# Reading a Binder Against a Providencia Glycosyltransferase

Let's start on the target's surface. The binder covers a patch where a greasy helix face lies beside an exposed strand edge, with a few charged residues around the rim. The target is a beta-1,6-N-acetylglucosaminyltransferase from Providencia, possibly just one domain of it. Every structure and every outcome here is computed; none is measured.

Target sequence: MNYVYAIICHKITNPLIFTVNHLLKSNKSIVLLHIDKKTPKIEREKIYSHLGKHSNLYYIEEQESIDVKWGNFSQIEVMLLLMKKALDFEFQYFSLISGDDIPILSRAC

The binder is an 82-residue minibinder.

Starting binder sequence: GEIIKMNFDLGGIRFEFKVEIDKDKNKPNLIESTTPDETMSFDPKDETVIITLKKDGKIIVISASYFMRIAKAYLKAKEKLQ

Backbone model:
């Protein structure tokens, strides 16, 4: 059974890099990465460059990504999208992580 | 604390729960499932909401900060329906 970690971000940061690389070390872990639709193309390319390609790392396609607004239904929409994508995998555990919560995730690991 | 009753349908998985919110701390105090289909709890040490789906035992974890954003968005949407 796999562990799915769904991460929402809008820019490249050192905590994001550390957290994703840490999670990818486990062969039971799958990382789903949602880059906010409003993230500029240049910054999106920085995220791809720093995180790279891994067999257990899945990027949500830009055309499918959501413009996530504070206090808005889009926060629920991005959760639903990521949970729907997670259903493509055999998983026992699903964790939704916002970029604001990345220090908390590091402690849990 | 304010009590919010929320429900979602996620690809055929239905969630119904009641949340007591501590507005002074902007965190949930108590989360109770209102259906037999899931259990829910709040872990104050990790500040996470943990949902277990009884049908297949799948576990869903949401940070308390993100959960509070969802609860506020839900209340805002509910106000528009009045």
């Amino acid at each position: 059974m796999n562990y799915v970690y769904a991460i929402i971000c809008h820019k490249i940061t050192n905590p994001l890099i550390f957290t994703v690389n840490h999670l990818l070390k486990s062969n039971k872990s799958i990382v789903l990465l949602h880059i906010d639709k409003k993230t500029p193309k240049i910054e999106r390319e920085k995220i791809y460059s720093h995180l790279g390609k891994h067999s257990n790392l899945y990027y949500i396609e830009e055309q499918e990504s959501i413009d996530v607004k504070w206090g808005n239904f889009s926060q629920i929409e991005v959760m639903l999208l990521l949970m729907k994508k997670a259903l493509d995998f055999e998983f026992q555990y699903f964790s939704l992580i916002s970029g604001d919560d990345i220090p908390i995730l590091s402690r849990a690991c | 604390g304010e009590i919010i009753k929320m429900n979602f349908d996620l690809g055929g998985i239905r969630f119904e729960f009641k949340v007591e919110i501590d507005k002074d701390k902007n965190k949930p105090n108590l989360i109770e499932s209102t259906t037999p289909d899931e259990t829910m709890s709040f872990d104050p040490k990790d500040e996470t909401v943990i949902i277990t789906l009884k049908k297949d035992g799948k576990i869903i974890v949401i940070s308390a900060s993100y959960f509070m954003r969802i609860a506020k968005a839900y209340l805002k949407a509910k106000e528009k329906l009045q």

In the starting model, the binder's strand 6 pairs with the target's edge strand: Ile59 and Val61 share backbone hydrogen bonds with the target's Gln92, Phe94 and Leu96. Binder residues Phe8, Leu10 and Ile70 cover the target's helix around Ile76, Met79, Leu80 and Met83. Tyr66 and Arg69, on the binder's helix, reach toward the rim. Each candidate below is compared with the running best, which at first is this starting design.

## Candidate 1: F15Y and D46Q

Phe15, on binder strand 2, lightly touches the target's Met83. Asp46, in a loop, has no steady contact. Binding to the target after F15Y and D46Q is predicted to be reduced, so the running best stays. The model doesn't place either new side chain with confidence. Tyrosine's added hydroxyl may sit poorly near greasy Met83, but the pair can't be separated.

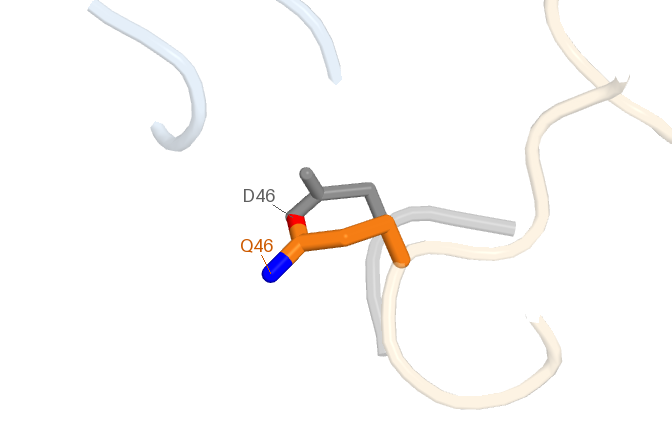
D46Q in close-up, laid onto the earlier design's pose, with the old side chain gray and the new one orange; no target residue, which would be blue, is close enough to be drawn. Throughout, dashed lines are the polar contacts of just the one model drawn; the description keeps to bonds found in a majority of the models.

## Candidate 2: I60V and Y66L

Ile60, on strand 6, rests against the target's Met83 and Phe94. Tyr66, on the helix, contacts Ile8 and Leu96, and its side chain hydrogen-bonds to the backbone of Gln75. Where I60V and Y66L are made, the binder's predicted affinity slips, and the running best stays. Neither new side chain has a dependable position. Leucine can't make tyrosine's hydrogen bond, which may be part of the cost, though I60V could contribute.

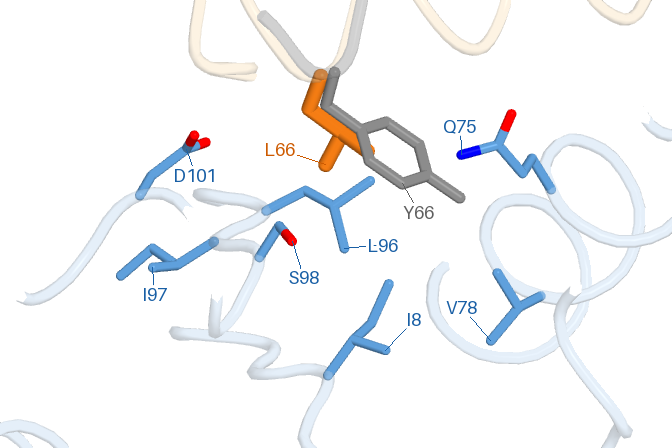
Y66L in close-up, with target residues including Ile8, Gln75 and Leu96.

## Candidate 3: Y66M

Now Tyr66 changes alone. It starts with the same contacts: Ile8, Leu96 and the hydrogen bond to the Gln75 backbone. Variant Y66M behaves, in prediction, as a compromised binder. The running best is unchanged. Methionine's placement is uncertain, but this time the loss belongs to one change. Methionine is greasy yet has no hydroxyl, so the missing hydrogen bond is a plausible reason.

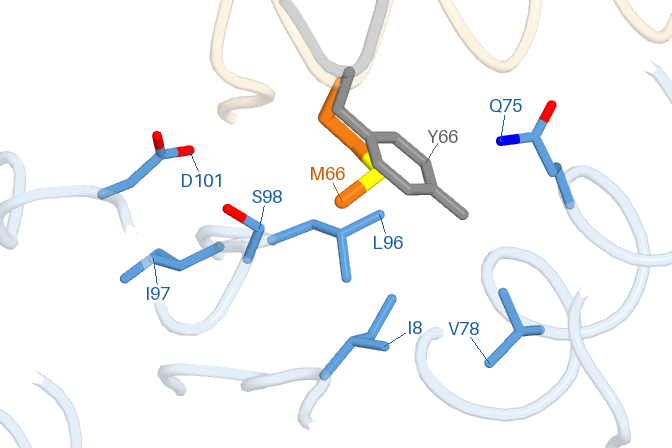
Y66M in close-up, with target residues including Ile8, Gln75 and Leu96.

## Candidate 4: R69Y and I70V

Arg69, on the helix, lies against the target's Trp70, hydrogen-bonds to Ser98 and forms a salt bridge with Asp100. Its neighbor Ile70 covers Ile76 and Met79. The predicted binding call for R69Y and I70V is a loss, and the running best stays. Neither replacement settles into a trustworthy pose. Tyrosine has no positive charge to offer the acidic rim, which may matter, but I70V travels with it.

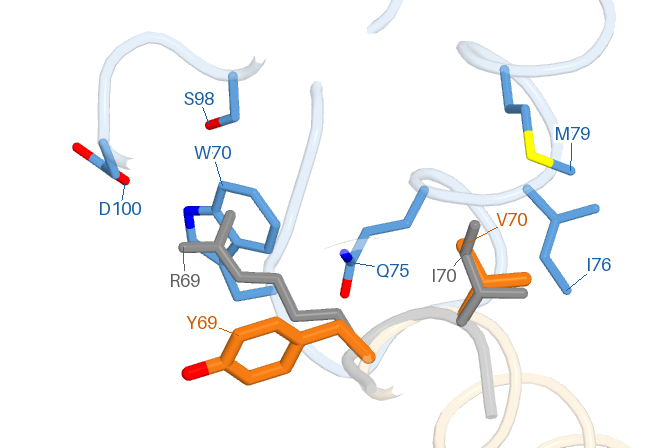
R69Y and I70V in close-up, with target residues including Trp70, Ile76, Met79 and Asp100.

## Candidate 5: F15L and Y66M

Phe15 again has its light touch on Met83, and Tyr66 its contacts with Ile8, Leu96 and the Gln75 backbone. Following F15L and Y66M, the complex is predicted to be less stable. The running best stays. Both new side chains are poorly resolved in the model. Since Y66M alone is also predicted to weaken binding, this candidate says little about F15L.

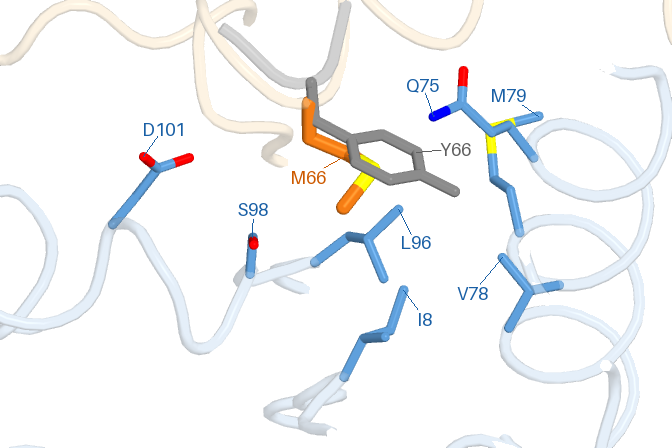
Y66M in close-up, with target residues including Ile8, Gln75, Met79 and Leu96.

## Candidate 6: L10V

Leu10, on strand 1, sits against the target's Leu80 and Met83. Our verdict on the L10V variant, from prediction, is an improved binder, and it becomes the running best. Val10 keeps Met83, gives up Leu80 and meets Lys84 instead. Valine is smaller but still greasy, so it may simply fit this spot better.

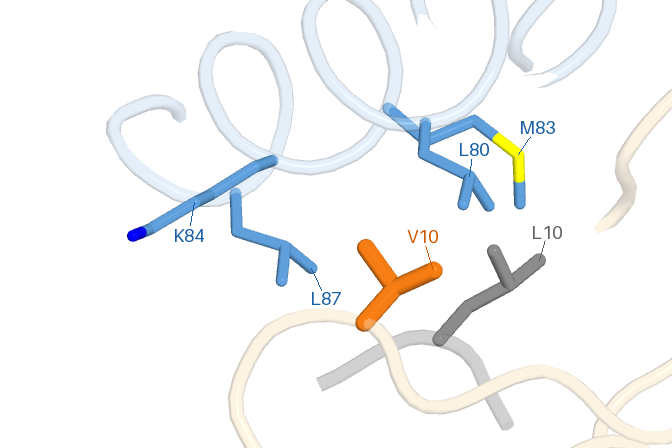
L10V in close-up, with target residues Leu80, Met83, Lys84 and Leu87.

## Candidate 7: V61M and I70L

Val61, in the middle of strand 6, touches Tyr93 and Ser95, while its backbone pairs with Phe94 and Leu96. Ile70 covers Ile76 and Met79. Binding after V61M and I70L is predicted to be greatly reduced, so the running best stays. The model gives no reliable position for either residue. Methionine is longer than valine and may crowd the paired strands, but I70L could share the blame.

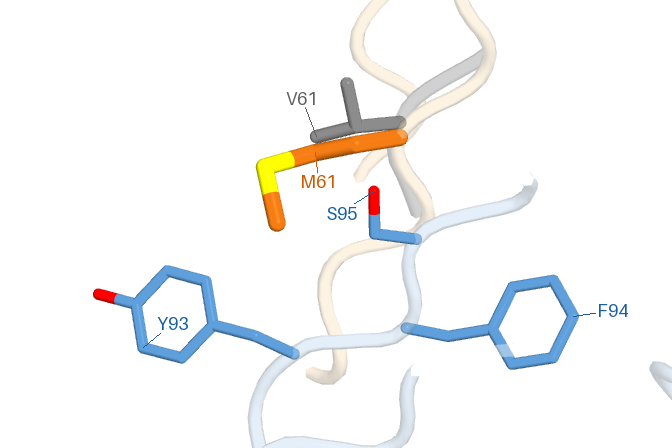
V61M in close-up, with target residues Tyr93, Phe94 and Ser95.

## Candidate 8: I70V and A77E

Ile70 still covers Ile76 and Met79. Ala77, further along the helix, only grazes the target's Phe73. Where I70V and A77E are made, predicted affinity climbs, and this candidate becomes the running best. Val70 keeps both of its neighbors, and Glu77 now rests against Phe73. The longer side chain at 77 may help by covering more surface, though the two changes aren't tested apart.

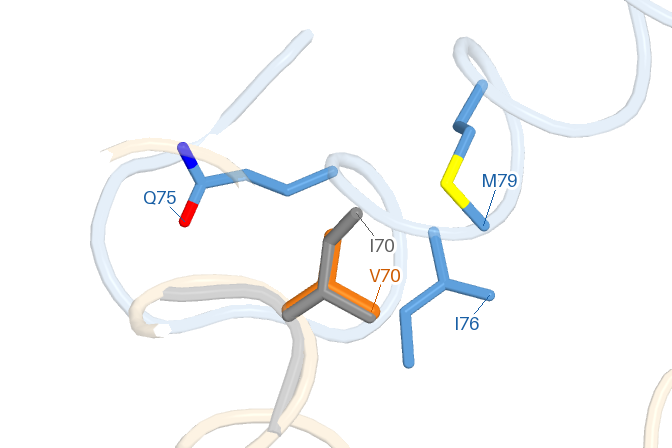
I70V in close-up, with target residues Gln75, Ile76 and Met79.

## Candidate 9: F8Y and I59V

Phe8, on strand 1, nestles among Ile76, Met79 and Leu80. Ile59, on strand 6, touches Tyr93 and pairs through its backbone with Gln92 and Phe94. The variant with F8Y and I59V behaves, in prediction, as a badly compromised binder. The running best stays. Neither new residue can be placed with confidence. F8Y puts a polar hydroxyl into a greasy cluster, one possible cost, but I59V may matter as well.

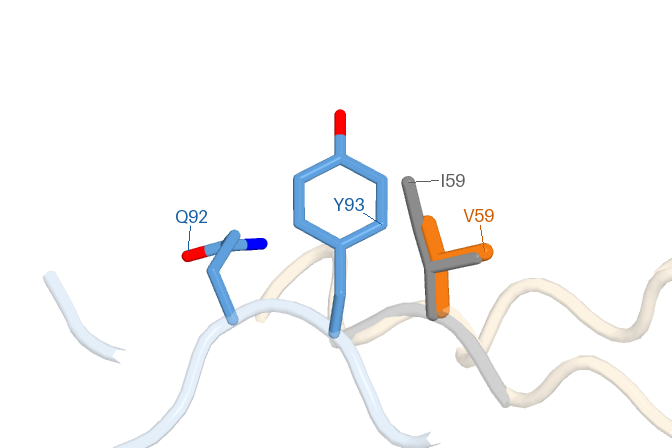
I59V in close-up, with target residues Gln92 and Tyr93.

## Candidate 10: I62Y and R69N

Ile62, on strand 6, touches Leu96. Arg69 now lies along Gln75 and forms a salt bridge with Asp101. The predicted binding call for I62Y and R69N is a loss, and the running best stays. Tyr62 actually gains neighbors, reaching Met79, Phe94 and Leu96. Asn69 keeps only a faint touch on Gln75, and Ser65 loses its hydrogen bond to Asp101. Asparagine is uncharged, so the lost salt bridge may outweigh the extra contacts.

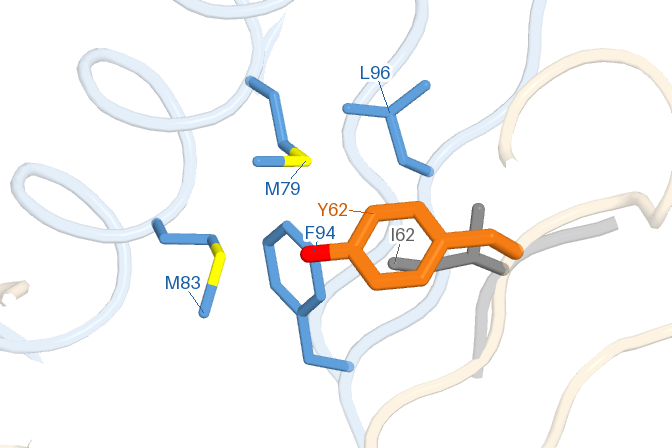
I62Y in close-up, with target residues Met79, Met83, Phe94 and Leu96.

## Candidate 11: G11E and S63P

Gly11, in a loop, brushes the target's Leu87. Ser63, at the end of strand 6, contacts Asp101 and hydrogen-bonds to it. Following G11E and S63P, the complex is predicted to be more stable, and we have a new running best. Glu11 lies along Lys84 and Leu87 and forms a salt bridge with Lys84. Pro63 trades Asp101 for Leu96, and Tyr66 picks up Met79. Opposite charges at Glu11 and Lys84 offer a likely reason, though S63P may contribute.

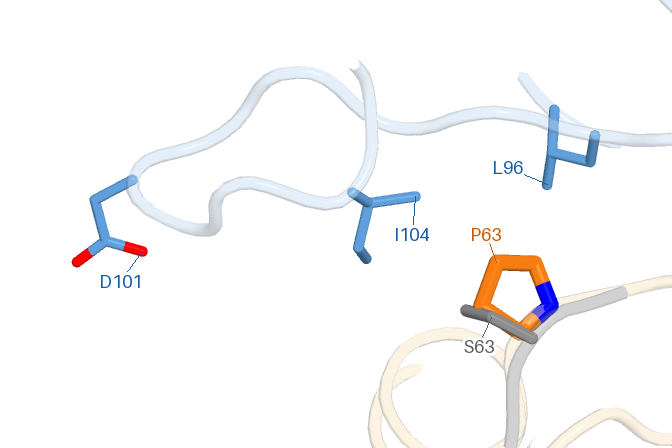
S63P in close-up, with target residues Leu96, Asp101 and Ile104.

## Candidate 12: K58E and Y66L

Lys58, on strand 6, lies against Phe91, and its side chain hydrogen-bonds to that residue's backbone. Tyr66 touches Ile8, Gln75, Met79, Leu96 and Ser98, and keeps its bond to the Gln75 backbone. Our verdict on K58E with Y66L, again from prediction, is a severely impaired binder. The running best stays. Both new side chains lack a credible pose. Y66L again removes a hydrogen-bonding group, while K58E reverses a charge; their shares can't be divided.

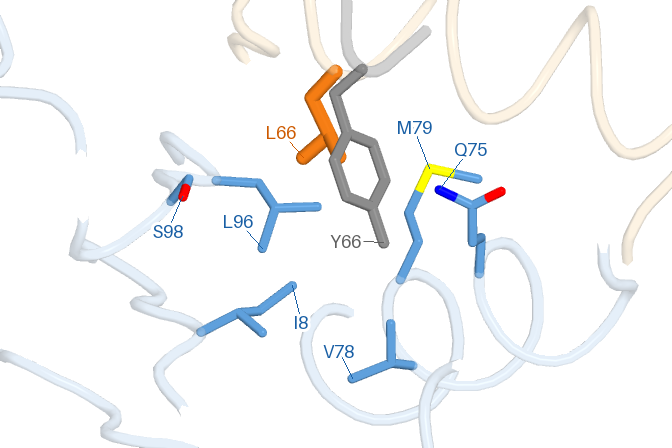
Y66L in close-up, with target residues including Ile8, Gln75, Met79 and Leu96.

## Candidate 13: G57A and V70I

Gly57, at the start of strand 6, makes a backbone hydrogen bond to Gln92. Val70 covers Ile76 and Met79. Binding after G57A and V70I is predicted to be improved, and this becomes the running best. Ala57 now only skims Gln92, without the hydrogen bond. Ile70 adds Gln75 to its neighbors, and Ile60 gains Met83, while Tyr66 loses Met79. Isoleucine's extra bulk may help cover the helix, but the contacts don't say what G57A brings.

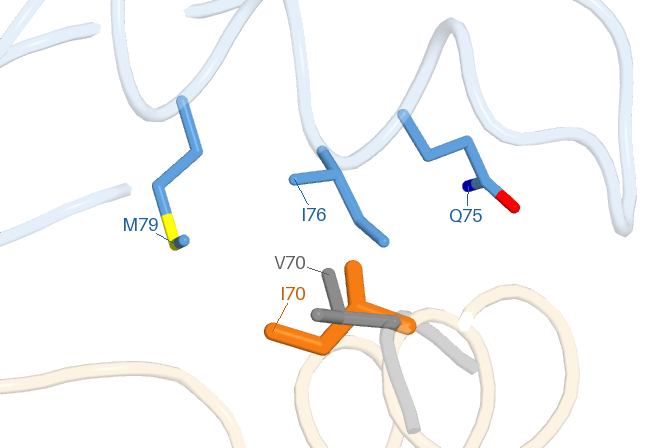
V70I in close-up, with target residues Gln75, Ile76 and Met79.

## Candidate 14: A57G and K76N

Ala57 skims Gln92, and Lys76, on the helix, lightly touches the target's Gly71. Where A57G and K76N are made, predicted affinity slips a long way, so the running best stays. Yet Gly57 recovers its backbone hydrogen bond to Gln92, and Asn76 still grazes Gly71. The one listed loss is Ile70's contact with Gln75. These contacts don't explain so large a fall.

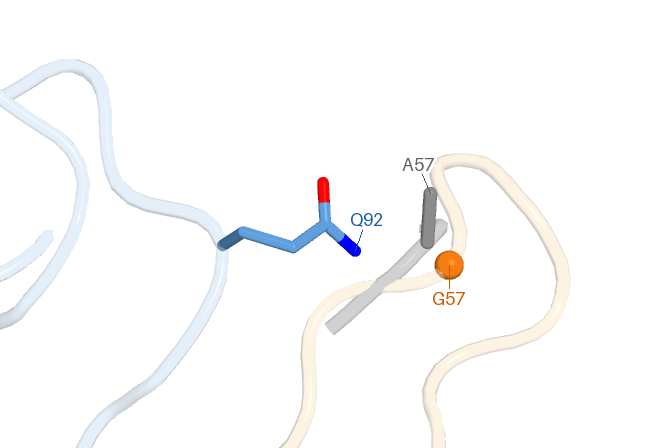
A57G in close-up, with target residue Gln92.

## Candidate 15: F15L, K18V and P36E

Phe15 rests against Met83. Lys18, on strand 2, and Pro36, in a loop, have no steady contact with the target. The variant with F15L, K18V and P36E behaves, in prediction, as an improved binder, and it becomes the running best. Leu15 keeps Met83, while Val18 and Glu36 still touch nothing steadily. The contacts leave the gain unexplained, and no single change can claim it.

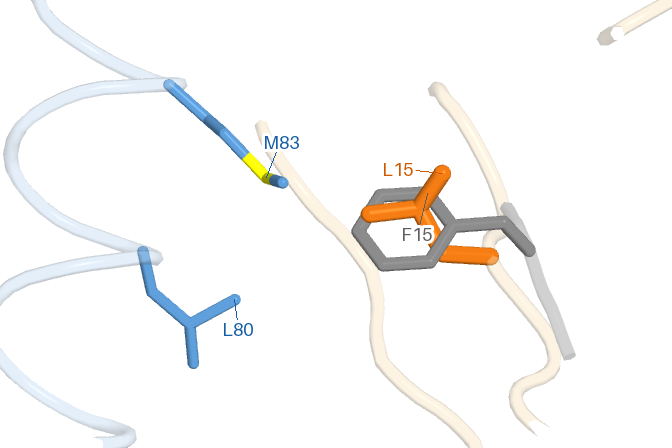
F15L in close-up, with target residues Leu80 and Met83.

## Candidate 16: I59Q and I60D

Ile59 touches Tyr93 and pairs through its backbone with Gln92 and Phe94. Ile60 rests against Met83 and Phe94. The predicted binding call for I59Q and I60D is a heavy loss, and the running best stays. Neither polar side chain finds a confident place. Putting a charge beside Met83 and Phe94 is a plausible cost, though I59Q comes with it.

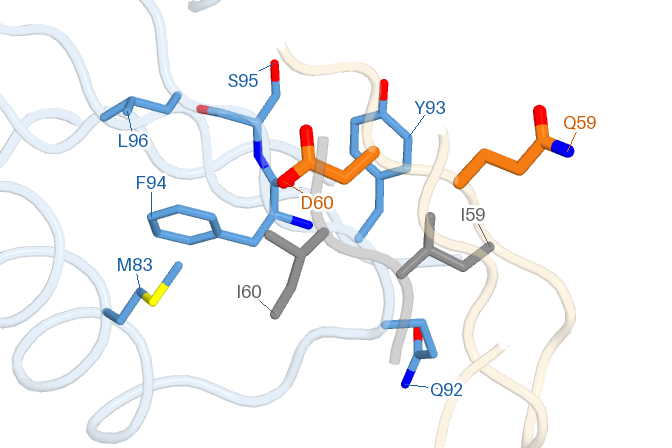
I59Q and I60D in close-up, laid onto the earlier design's pose, with target residues including Met83, Gln92, Tyr93 and Phe94.

## The design we end with

The overall best is candidate 15, predicted to bind far better than the starting design.

Final binder sequence: GEIIKMNFDVEGIRLEFVVEIDKDKNKPNLIESTTEDETMSFDPKDETVIITLKKDAKIIVIPASYFMRIAKAYLKEKEKLQ

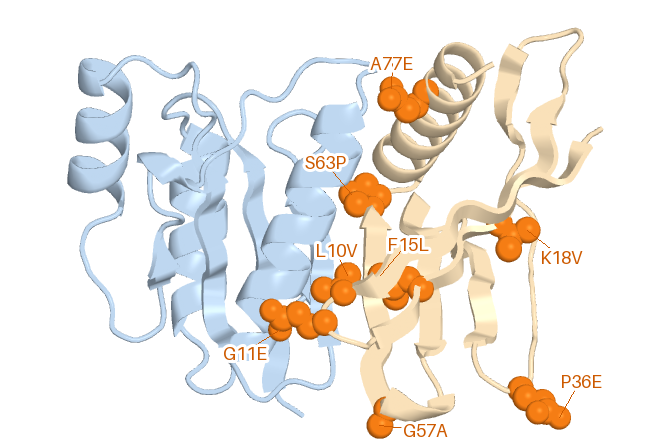
The whole final complex, with the target pale blue, the binder pale orange, and the side chains that differ from the start shown as orange spheres.

## What this target wants from a binder

The predictions favor a greasy center. Phe8, Val10, Leu15, Ile60 and Ile70 cover the target's helix from Ile76 to Met83. Only L10V is tested alone, so it gives the clearest lesson: a compact greasy residue suits position 10. At position 70, both valine and isoleucine appear in improved designs.

Strand 6 calls for residues that keep its pairing with Gln92, Phe94 and Leu96. Ile59, Ile60 and Val61 are the safer choices, since every candidate altering them is predicted to be worse, always alongside another change.

Tyrosine is the best-supported choice at position 66. Methionine alone is predicted to weaken binding there, and leucine fares no better in company.

At the rim, charge should match. Arg69 faces Asp101, Glu11 faces Lys84, and in the final model Asp46 pairs with Arg107. Both replacements of Arg69 are predicted to lose, though each has a partner. Lys58, beside Phe91, also looks worth keeping, with the same doubt.

What to avoid, then, is polarity or charge in the greasy center, and loss of tyrosine's hydrogen bond at 66. Alanine at 57 is favored over glycine in both paired tests, for reasons the contacts don't show.